# Mutational analysis of a nanobody designed against RsfS

Target, the bacterial ribosomal silencing factor RsfS: MEPTQKAIYAAQAASDGKAENVVVLDVDDISNVTHYYVIFTGLSTTHLRALAKQLEDKMREGGDKPTRIDGTHSANWVVYDYGSVVIHGMLEETRKHYDLERLWGDAPRVDWENIA

Starting nanobody: QVQLQESGGGLVQAGGSLRLSCAASGRTISNYIVGWFRQAPGKEREFVAAIRGIGGHSNYADSVKGRFTISRDNAKNTVYLQMNSLKPEDTAVYYCAAVDLGGSWEGSGYWGQGTQVTVSS

This is the structural model for those sequences.
């Protein structure tokens, strides 16, 4: 998939799996490593593990595989590296504590919900 | 491989200042997110501050906002934590950690050995 399509597909998959506060950040102009961050909140470590499976399945249907998945052991913060898209699934307390959205506060947000 | 070495810790009176350094070797960390963490005796390790790669955007724990400043010098492959208006509750071992954009600090992050900061009342 193209990077934008990949990011939107990942956000939709997370939302379909009942992840909370799904955000897509366009970091293409400020990162030389990736184009999009997708950030979402899971309700529990069990939910984050289920979201991980659902996300991997949906991305595979689109023809994509992650180059790396990090943090699956504890499952309070899981990172999916799809190259042009990096996806962060976190518990609410982890997301608030590290506040990646503030670190990338100059990045435009993608209105992924209105792109069918 | 990335190796991180903290320095600049020590004993200081309340109200004083210290500047910690986190020097990286083995690989350039200019695109890494670098964080400072601390662990006081009998407490869990807590987040203090983080800075992203190019662009210099940073984030702070509420307990240190306005007193601590994180910065980086990519030419020296080094990240700094300027700690002002120090309080006894800032006493801890301070660790730096670096992670690339595809990882988390708890997962694939690189960690230093720590430097002791002691703030006397």
């Amino acid at each position: 998939m193209e990077p934008t399509q990949k990011a939107i597909y990942a956000a939709q998959a997370a939302s379909d799996g009942k992840a909370e506060n799904v955000v897509v950040l366009d970091v293409d102009d400020i990162s030389n490593v990736t184009h999009y961050y997708v950030i979402f909140t899971g309700l529990s470590t069990t939910h984050l593990r289920a979201l991980a499976k659902q996300l991997e399945d949906k991305m595979r249907e689109g023809g994509d595989k992650p180059t790396r998945i990090d943090g699956t052991h504890s499952a309070n913060w899981v990172v999916y590296d799809y190259g042009s898209v990096v996806i962060h699934g976190m518990l609410e307390e982890t997301r608030k504590h590290y506040d990646l959205e503030r670190l990338w506060g100059d990045a435009p947000r993608v209105d992924w919900e209105n792109i069918a | 491989q990335v190796q991180l070495q903290e320095s600049g810790g020590g004993l200081v009176q309340a109200g004083g200042s210290l500047r910690l350094s986190c020097a990286a070797s083995g690989r350039t960390i200019s695109n890494y997110i670098v964080g400072w963490f601390r662990q006081a005796p009998g407490k869990e390790r807590e987040f203090v501050a983080a800075i992203r790669g190019i662009g210099g955007h940073s984030n702070y724990a509420d307990s240190v906002k306005g007193r601590f400043t994180i910065s980086r010098d990519n030419a020296k492959n080094t990240v700094y934590l300027q700690m002002n208006s120090l309080k006894p509750e800032d006493t801890a071992v301070y660790y730096c950690a670096a992670v690339d954009l595809g990882g988390s600090w708890e997962g694939s992050g690189y960690w230093g050995q720590g430097t002791q900061v002691t703030v006397s009342s």

The site combines a hydrophobic and aromatic surface (target Y37, W77, Y98, L103 and W104) with charged residues (target R68, D70, D81 and D106). The nanobody meets it mainly through CDR2, CDR3 and framework residues F37 and F47. Numbering is sequential along each chain, and mutations always belong to the binder.

All structures here are modelled, so every effect on binding is a prediction rather than a measurement.

## 1. I51→L, I54→R, L101→F

In CDR2, I51 and I54 only graze target L103 and I30, respectively; in CDR3, L101 rests against target V33 and Y37. With these mutations in place, predicted binding rises, and the mutant becomes the current lead.

F101 meets target S31, Y37 and W104, and its backbone hydrogen-bonds to Y37, while L51 and R54 remain peripheral. The ring plausibly suits these aromatic neighbours, although its contribution is not isolated.

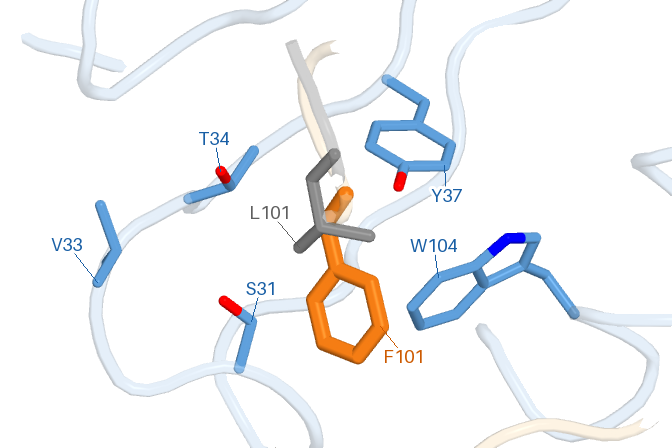
L101→F (old side chain gray, new orange) beside target S31, Y37 and W104 (blue). Here and below, any dashes link polar atoms that lie close in one sampled model; the discussion ignores those that don't recur across predictions.

## 2. R52→K, N59→M, F101→Y

In CDR2, R52 lies against target W104 and forms a salt bridge with D106, while N59 hydrogen-bonds to the target Y98 backbone. F101 sits between target Y37 and W104. These mutations modify the binder, and its predicted affinity falls sharply.

No reliable complex emerges. Lysine keeps the charge but lacks arginine's flat guanidinium group, one of several possible causes.

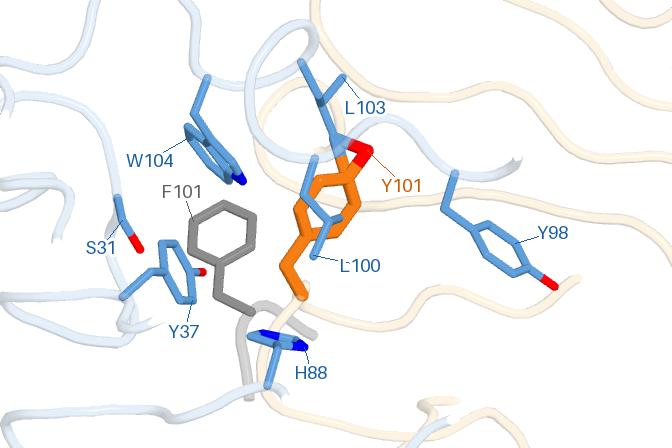
F101→Y near target Y37, H88 and W104.

## 3. R52→Y, W105→K, G107→K

R52 pairs with target D106; in CDR3, W105 contacts target W77 and Y98, and G107 skirts D70. This mutant is predicted to bind far less strongly.

Its placement is uncertain, but removing both a salt bridge and a large aromatic contact could account for the loss.

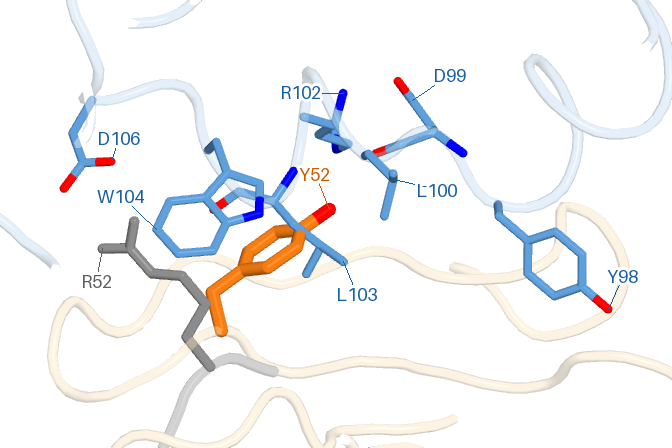
R52→Y, laid onto the earlier design's pose, near target L103, W104 and D106.

## 4. G102→R

G102, in CDR3, offers only a backbone hydrogen bond to target R68. With arginine in place, predicted binding rises, and this mutant becomes the current lead.

Binder R102 keeps that bond, forms a salt bridge with target D81 and hydrogen-bonds to the backbones of target V33 and G83. The gain belongs to this mutation alone, probably because the long, cationic side chain reaches acceptors that glycine leaves unused.

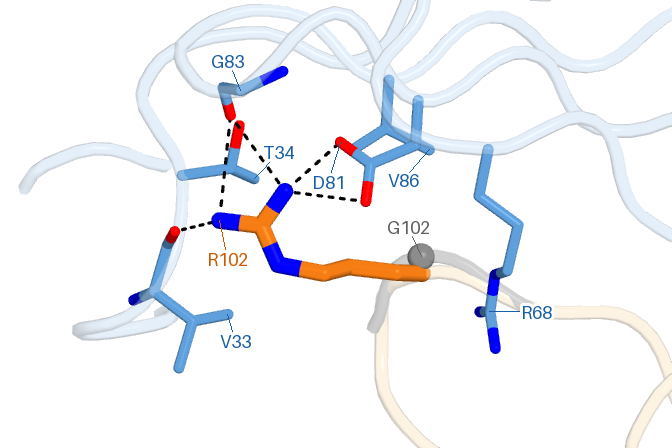
G102→R with target V33, R68, D81 and G83.

## 5. R52→N, R102→T, G103→A

Binder R52 and R102 pair with target D106 and D81, respectively, while G103 in CDR3 lies close to target D70 and V79. The binder takes on all three mutations, and its computed affinity drops steeply.

No dependable pose is found. Short, neutral side chains cannot reproduce either salt bridge, which is a likely explanation.

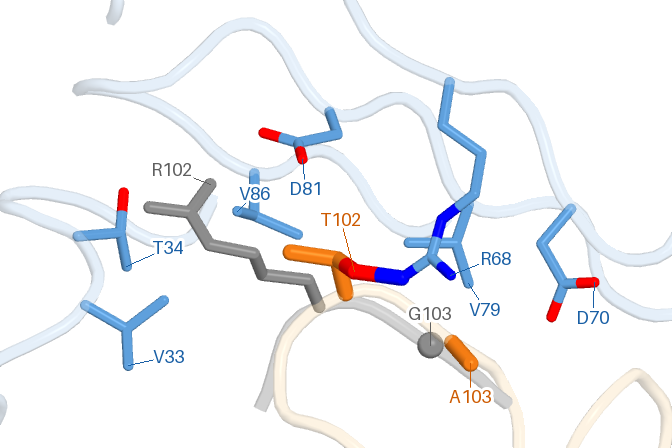
R102→T and G103→A near target D70, V79 and D81.

## 6. L51→V, D100→P, F101→L

L51 brushes target L103, D100 in CDR3 forms a salt bridge with target R68, and F101 contacts target S31, V33 and W104. This mutant is expected to bind less strongly.

P100 meets target W77 instead, L101 loses S31, and V51 makes no stable contact. The nanobody shifts, separating its F37 and F47 from target Y98. Proline may distort the loop, though the smaller L101 could also contribute.

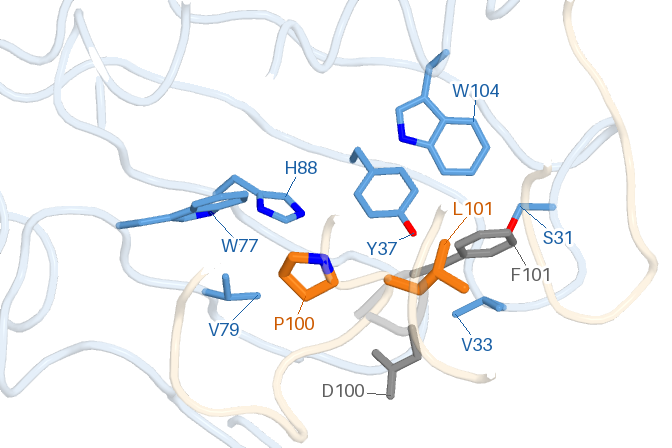
F101→L and D100→P near target V33, W77 and W104.

## 7. R52→K, R54→G, S104→K

R52 engages target L103, W104 and D106, and R54 bonds to the target S31 backbone. S104, in CDR3, hydrogen-bonds to target D70 beside W77. With these mutations in place, predicted binding falls sharply.

The complex cannot be placed reliably. Although lysine complements D70 in charge, it may be too long for serine's space, and the CDR2 mutations could also be responsible.

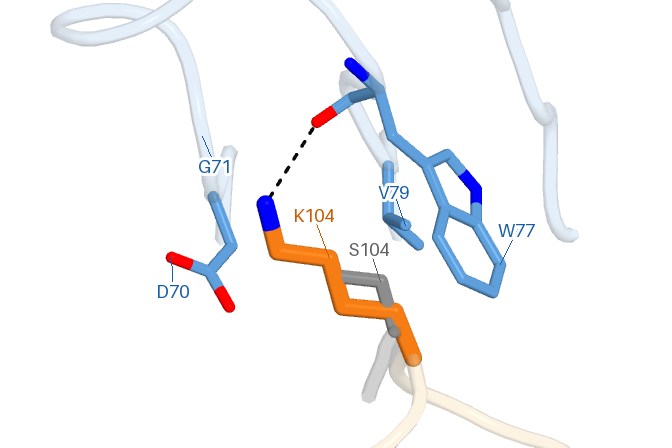
S104→K near target D70 and W77.

## 8. S58→E, R102→L, S108→D

S58, in CDR2, skims target R102 and L103. Binder R102 pairs with target D81, and S108 in CDR3 hydrogen-bonds to target D70. These mutations alter the binder, and its expected affinity declines greatly.

No convincing pose results. Plausibly, leucine leaves D81 unpaired while the new aspartate repels D70.

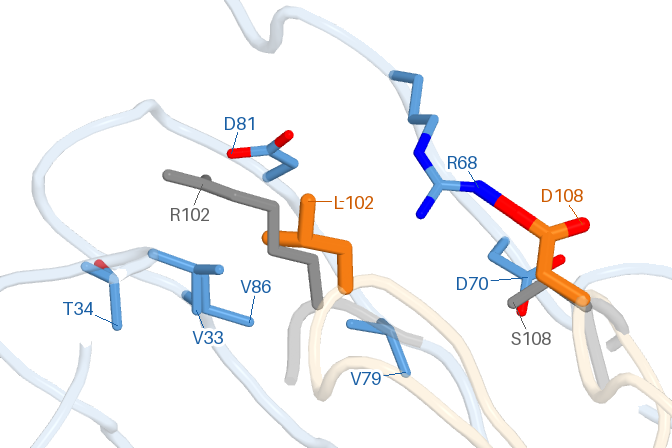
R102→L and S108→D near target R68, D70 and D81.

## 9. F101→S

F101 lies against target S31, V33 and W104. The serine mutant is predicted to bind much less strongly.

S101 retains target V33 and the backbone bond to Y37 but loses S31 and W104; binder D100 also loses its salt bridge. The backbone bond thus appears insufficient without a sizeable hydrophobic side chain.

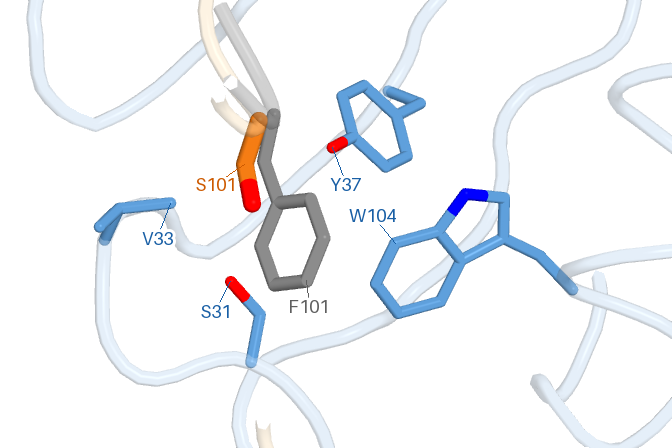
F101→S with target S31, V33, Y37 and W104.

## 10. S58→T

S58 has only marginal contact with target R102 and L103. With threonine in place, predicted binding stays about level, and the current lead is retained.

T58 makes a backbone hydrogen bond to target R102, but the added methyl group seems to find little to engage.

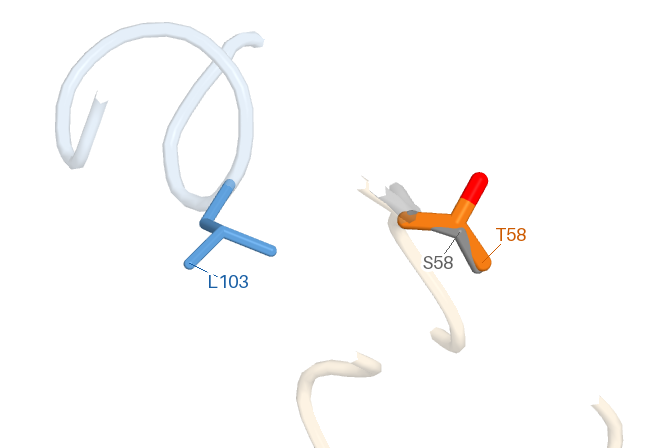
S58→T beside target L103.

## 11. R52→Y, F101→R, R102→N

Binder R52 and F101 both contact target W104, and R52 and R102 pair with target D106 and D81. The binder is modified at all three positions, and its predicted affinity falls steeply.

No pose is trustworthy. The mutations remove the charges facing both aspartates and put one on a hydrophobic surface, any of which could be costly.

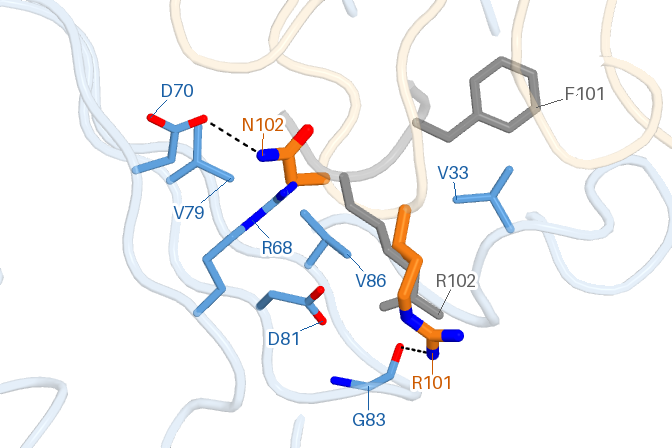
R102→N and F101→R near target V33, D81 and V86.

## 12. R54→H, S104→A, E106→Q

R54 bonds to the target S31 backbone, S104 bonds to target D70, and E106 in CDR3 grazes target N76 and Y98. This mutant is predicted to bind less strongly.

H54 loses the S31 bond, A104 holds D70 only through its backbone, and Q106 remains marginal. The missing side-chain hydrogen bonds may explain the decline.

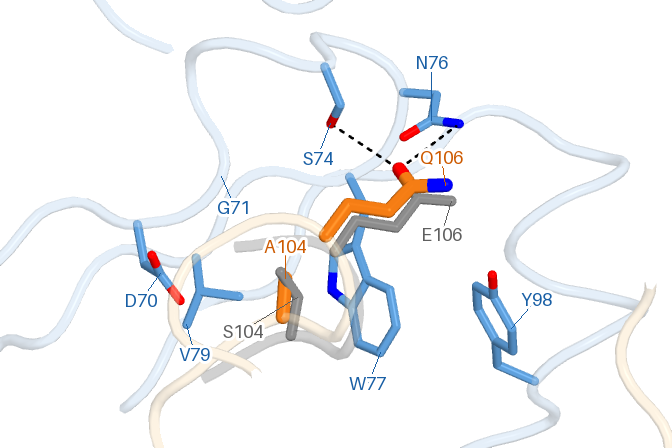
S104→A and E106→Q near target D70, N76, W77 and Y98.

## 13. I33→V, S58→T, N59→Q

I33, in CDR1, touches target L103; S58 is peripheral; and N59 bonds to the target Y98 backbone beside target R102 and L103. With these mutations in place, predicted binding rises, making this mutant the current lead.

Binder V33 meets target W104, and the longer Q59 hydrogen-bonds to target R102 and the H97 backbone. CDR3 also resettles: D100 loses its salt bridge, F101 nestles among target Y37, W77, H88, L100 and W104, and E106 bonds to target H73. Since S58→T alone changes little, the other mutations probably drive the gain.

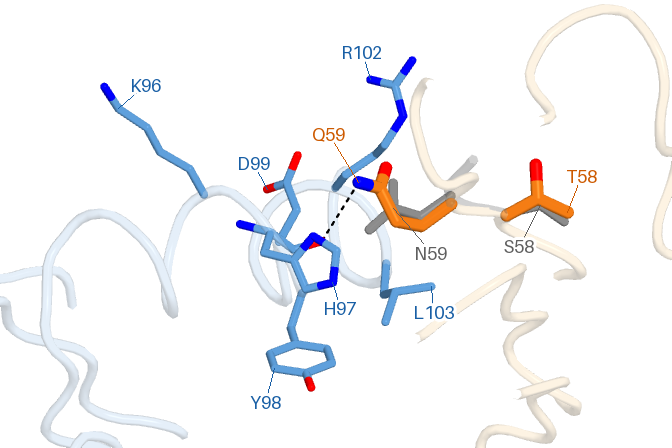
N59→Q and S58→T near target H97, D99, R102 and L103.

## 14. F101→Y

F101 occupies the pocket lined by target Y37, W77, H88, L100 and W104. The binder acquires a single hydroxyl group, and its computed affinity drops sharply.

Y101 keeps target W104 but leaves W77, H88 and L100, lying against target V33 instead. The pocket apparently lacks the room or a polar partner for the hydroxyl, so aromaticity alone is insufficient.

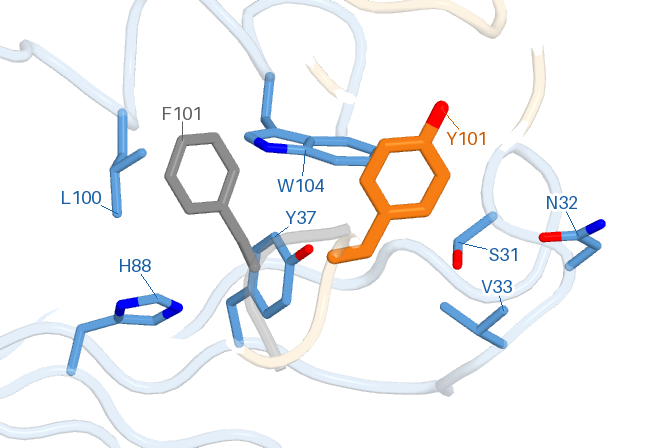
F101→Y with target V33, Y37, H88, L100 and W104.

## 15. T58→V, D100→E, G103→L

T58 is peripheral, D100 contacts target V33 and Y37, and G103 lies near target D70, V79 and H88. This mutant is expected to bind far less strongly.

No credible complex is obtained. Leucine may crowd a place where the loop approaches the target's strands, but no mutation is isolated.

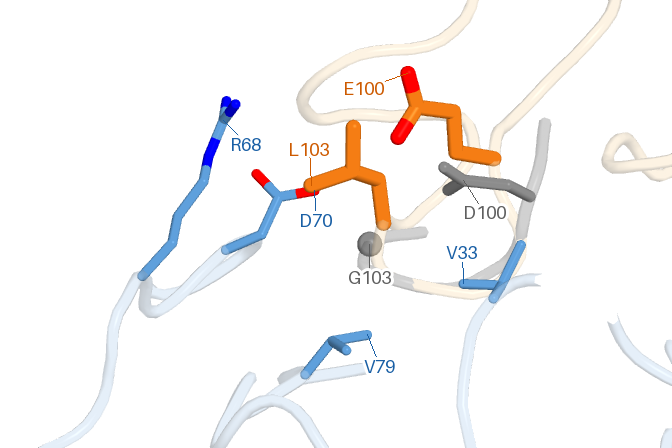
G103→L and D100→E near target V33, R68, D70 and V79.

## 16. R54→L

R54 bonds to the target D29 backbone and rests against I30. With leucine in place, predicted binding stays roughly level, so the current lead stands.

L54 merely brushes target I30 and N32. The lost bond may matter little because water competes for it at the interface's edge.

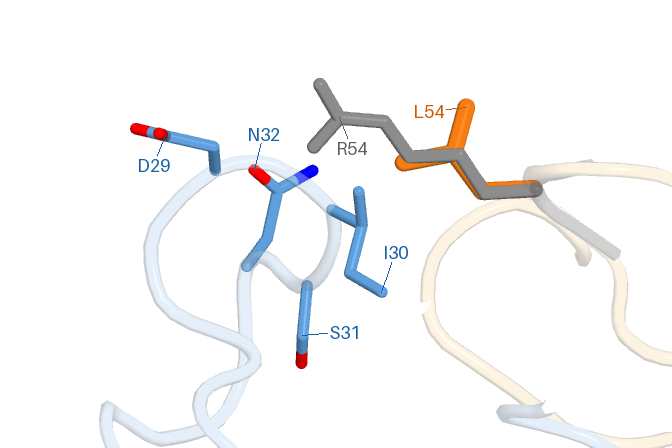
R54→L near target D29, I30 and N32.

## 17. F101→H, E106→F, G107→W

F101 fills its pocket, E106 hydrogen-bonds to target H73, and G107 skirts target D70 and G71. These mutations reshape CDR3, and predicted affinity falls greatly.

H101 bonds to target S31 but loses W77, H88 and L100, while F106 exchanges H73 for target Y98. W107 gains contact with target D70, G71 and S74, which apparently cannot offset these losses.

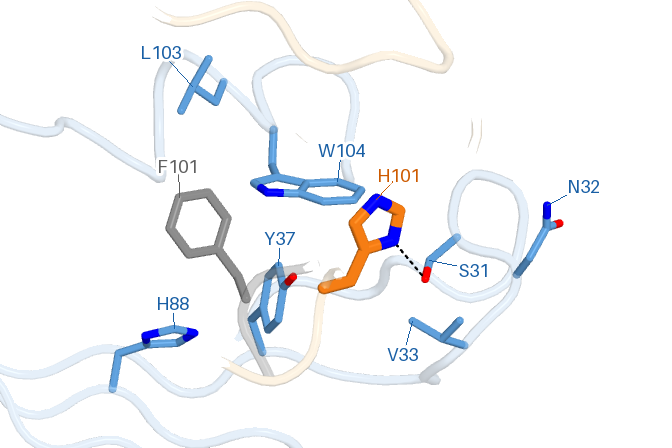
F101→H with target S31, V33, Y37 and W104.

## 18. G103→T, S104→A, E106→M

G103 lies near target D70 and V79, while S104 and E106 hydrogen-bond to target D70 and H73, respectively. This mutant is predicted to bind much less strongly.

T103 presses against D70, A104 loses its side-chain bond, and M106 finds no stable partner. Crowding and lost polar contacts may both contribute.

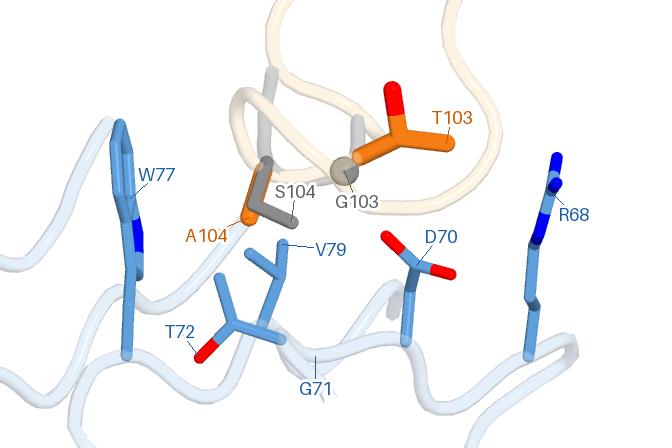
S104→A and G103→T near target D70, W77 and V79.

## 19. G103→Y

G103 makes only slight contact with target D70, V79 and H88. With tyrosine in place, predicted binding falls sharply.

Y103 lies against target R68, and the nanobody shifts, its F37 and F47 exchanging target Y98 for L103. Glycine probably supplies the clearance or backbone flexibility that the pose requires.

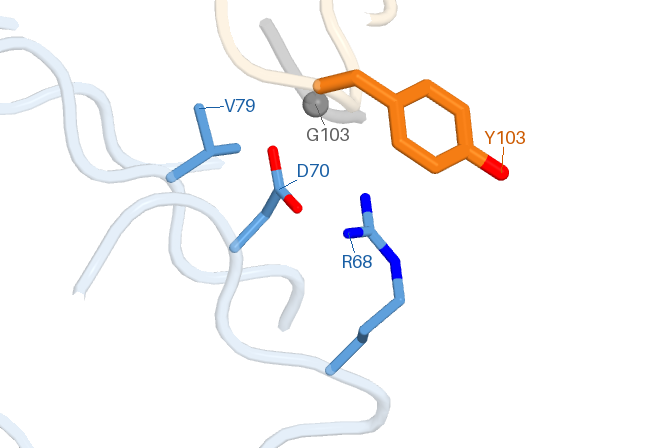
G103→Y near target R68, D70 and V79.

## The final design and the target's preferences

The best design overall is mutant 13: QVQLQESGGGLVQAGGSLRLSCAASGRTISNYVVGWFRQAPGKEREFVAALRGRGGHTQYADSVKGRFTISRDNAKNTVYLQMNSLKPEDTAVYYCAAVDFRGSWEGSGYWGQGTQVTVSS

It carries I33→V, I51→L, I54→R, S58→T, N59→Q, L101→F and G102→R. Its interface is confidently modelled, and it is predicted to bind far more strongly than the starting nanobody.

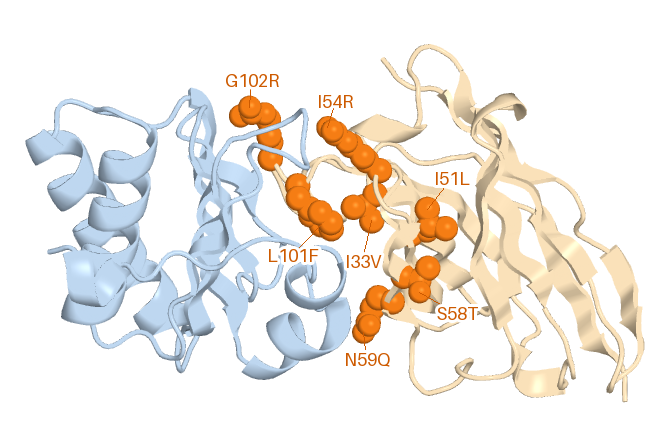
The final complex, with the target pale blue, the binder pale orange and side chains that differ from the start as orange spheres.

The predictions most clearly favor three adjacent CDR3 residues: phenylalanine at 101 for the hydrophobic pocket, arginine at 102 for target D81, and glycine at 103 for a close approach. With less certainty, since they change only alongside other mutations, they favor binder R52 against target W104 and D106, V33 against W104, Q59 beside H97 and R102, S104 and S108 at D70, and E106 at H73. Binder F37, F47 and W105 provide aromatic cover for target Y98, while positions 54 and 58 tolerate leucine and serine, respectively.

The models disfavor small or polar side chains at 101, even tyrosine, as well as bulk at 103 and, more tentatively, replacing either salt-bridging arginine or adding negative charge beside target D70.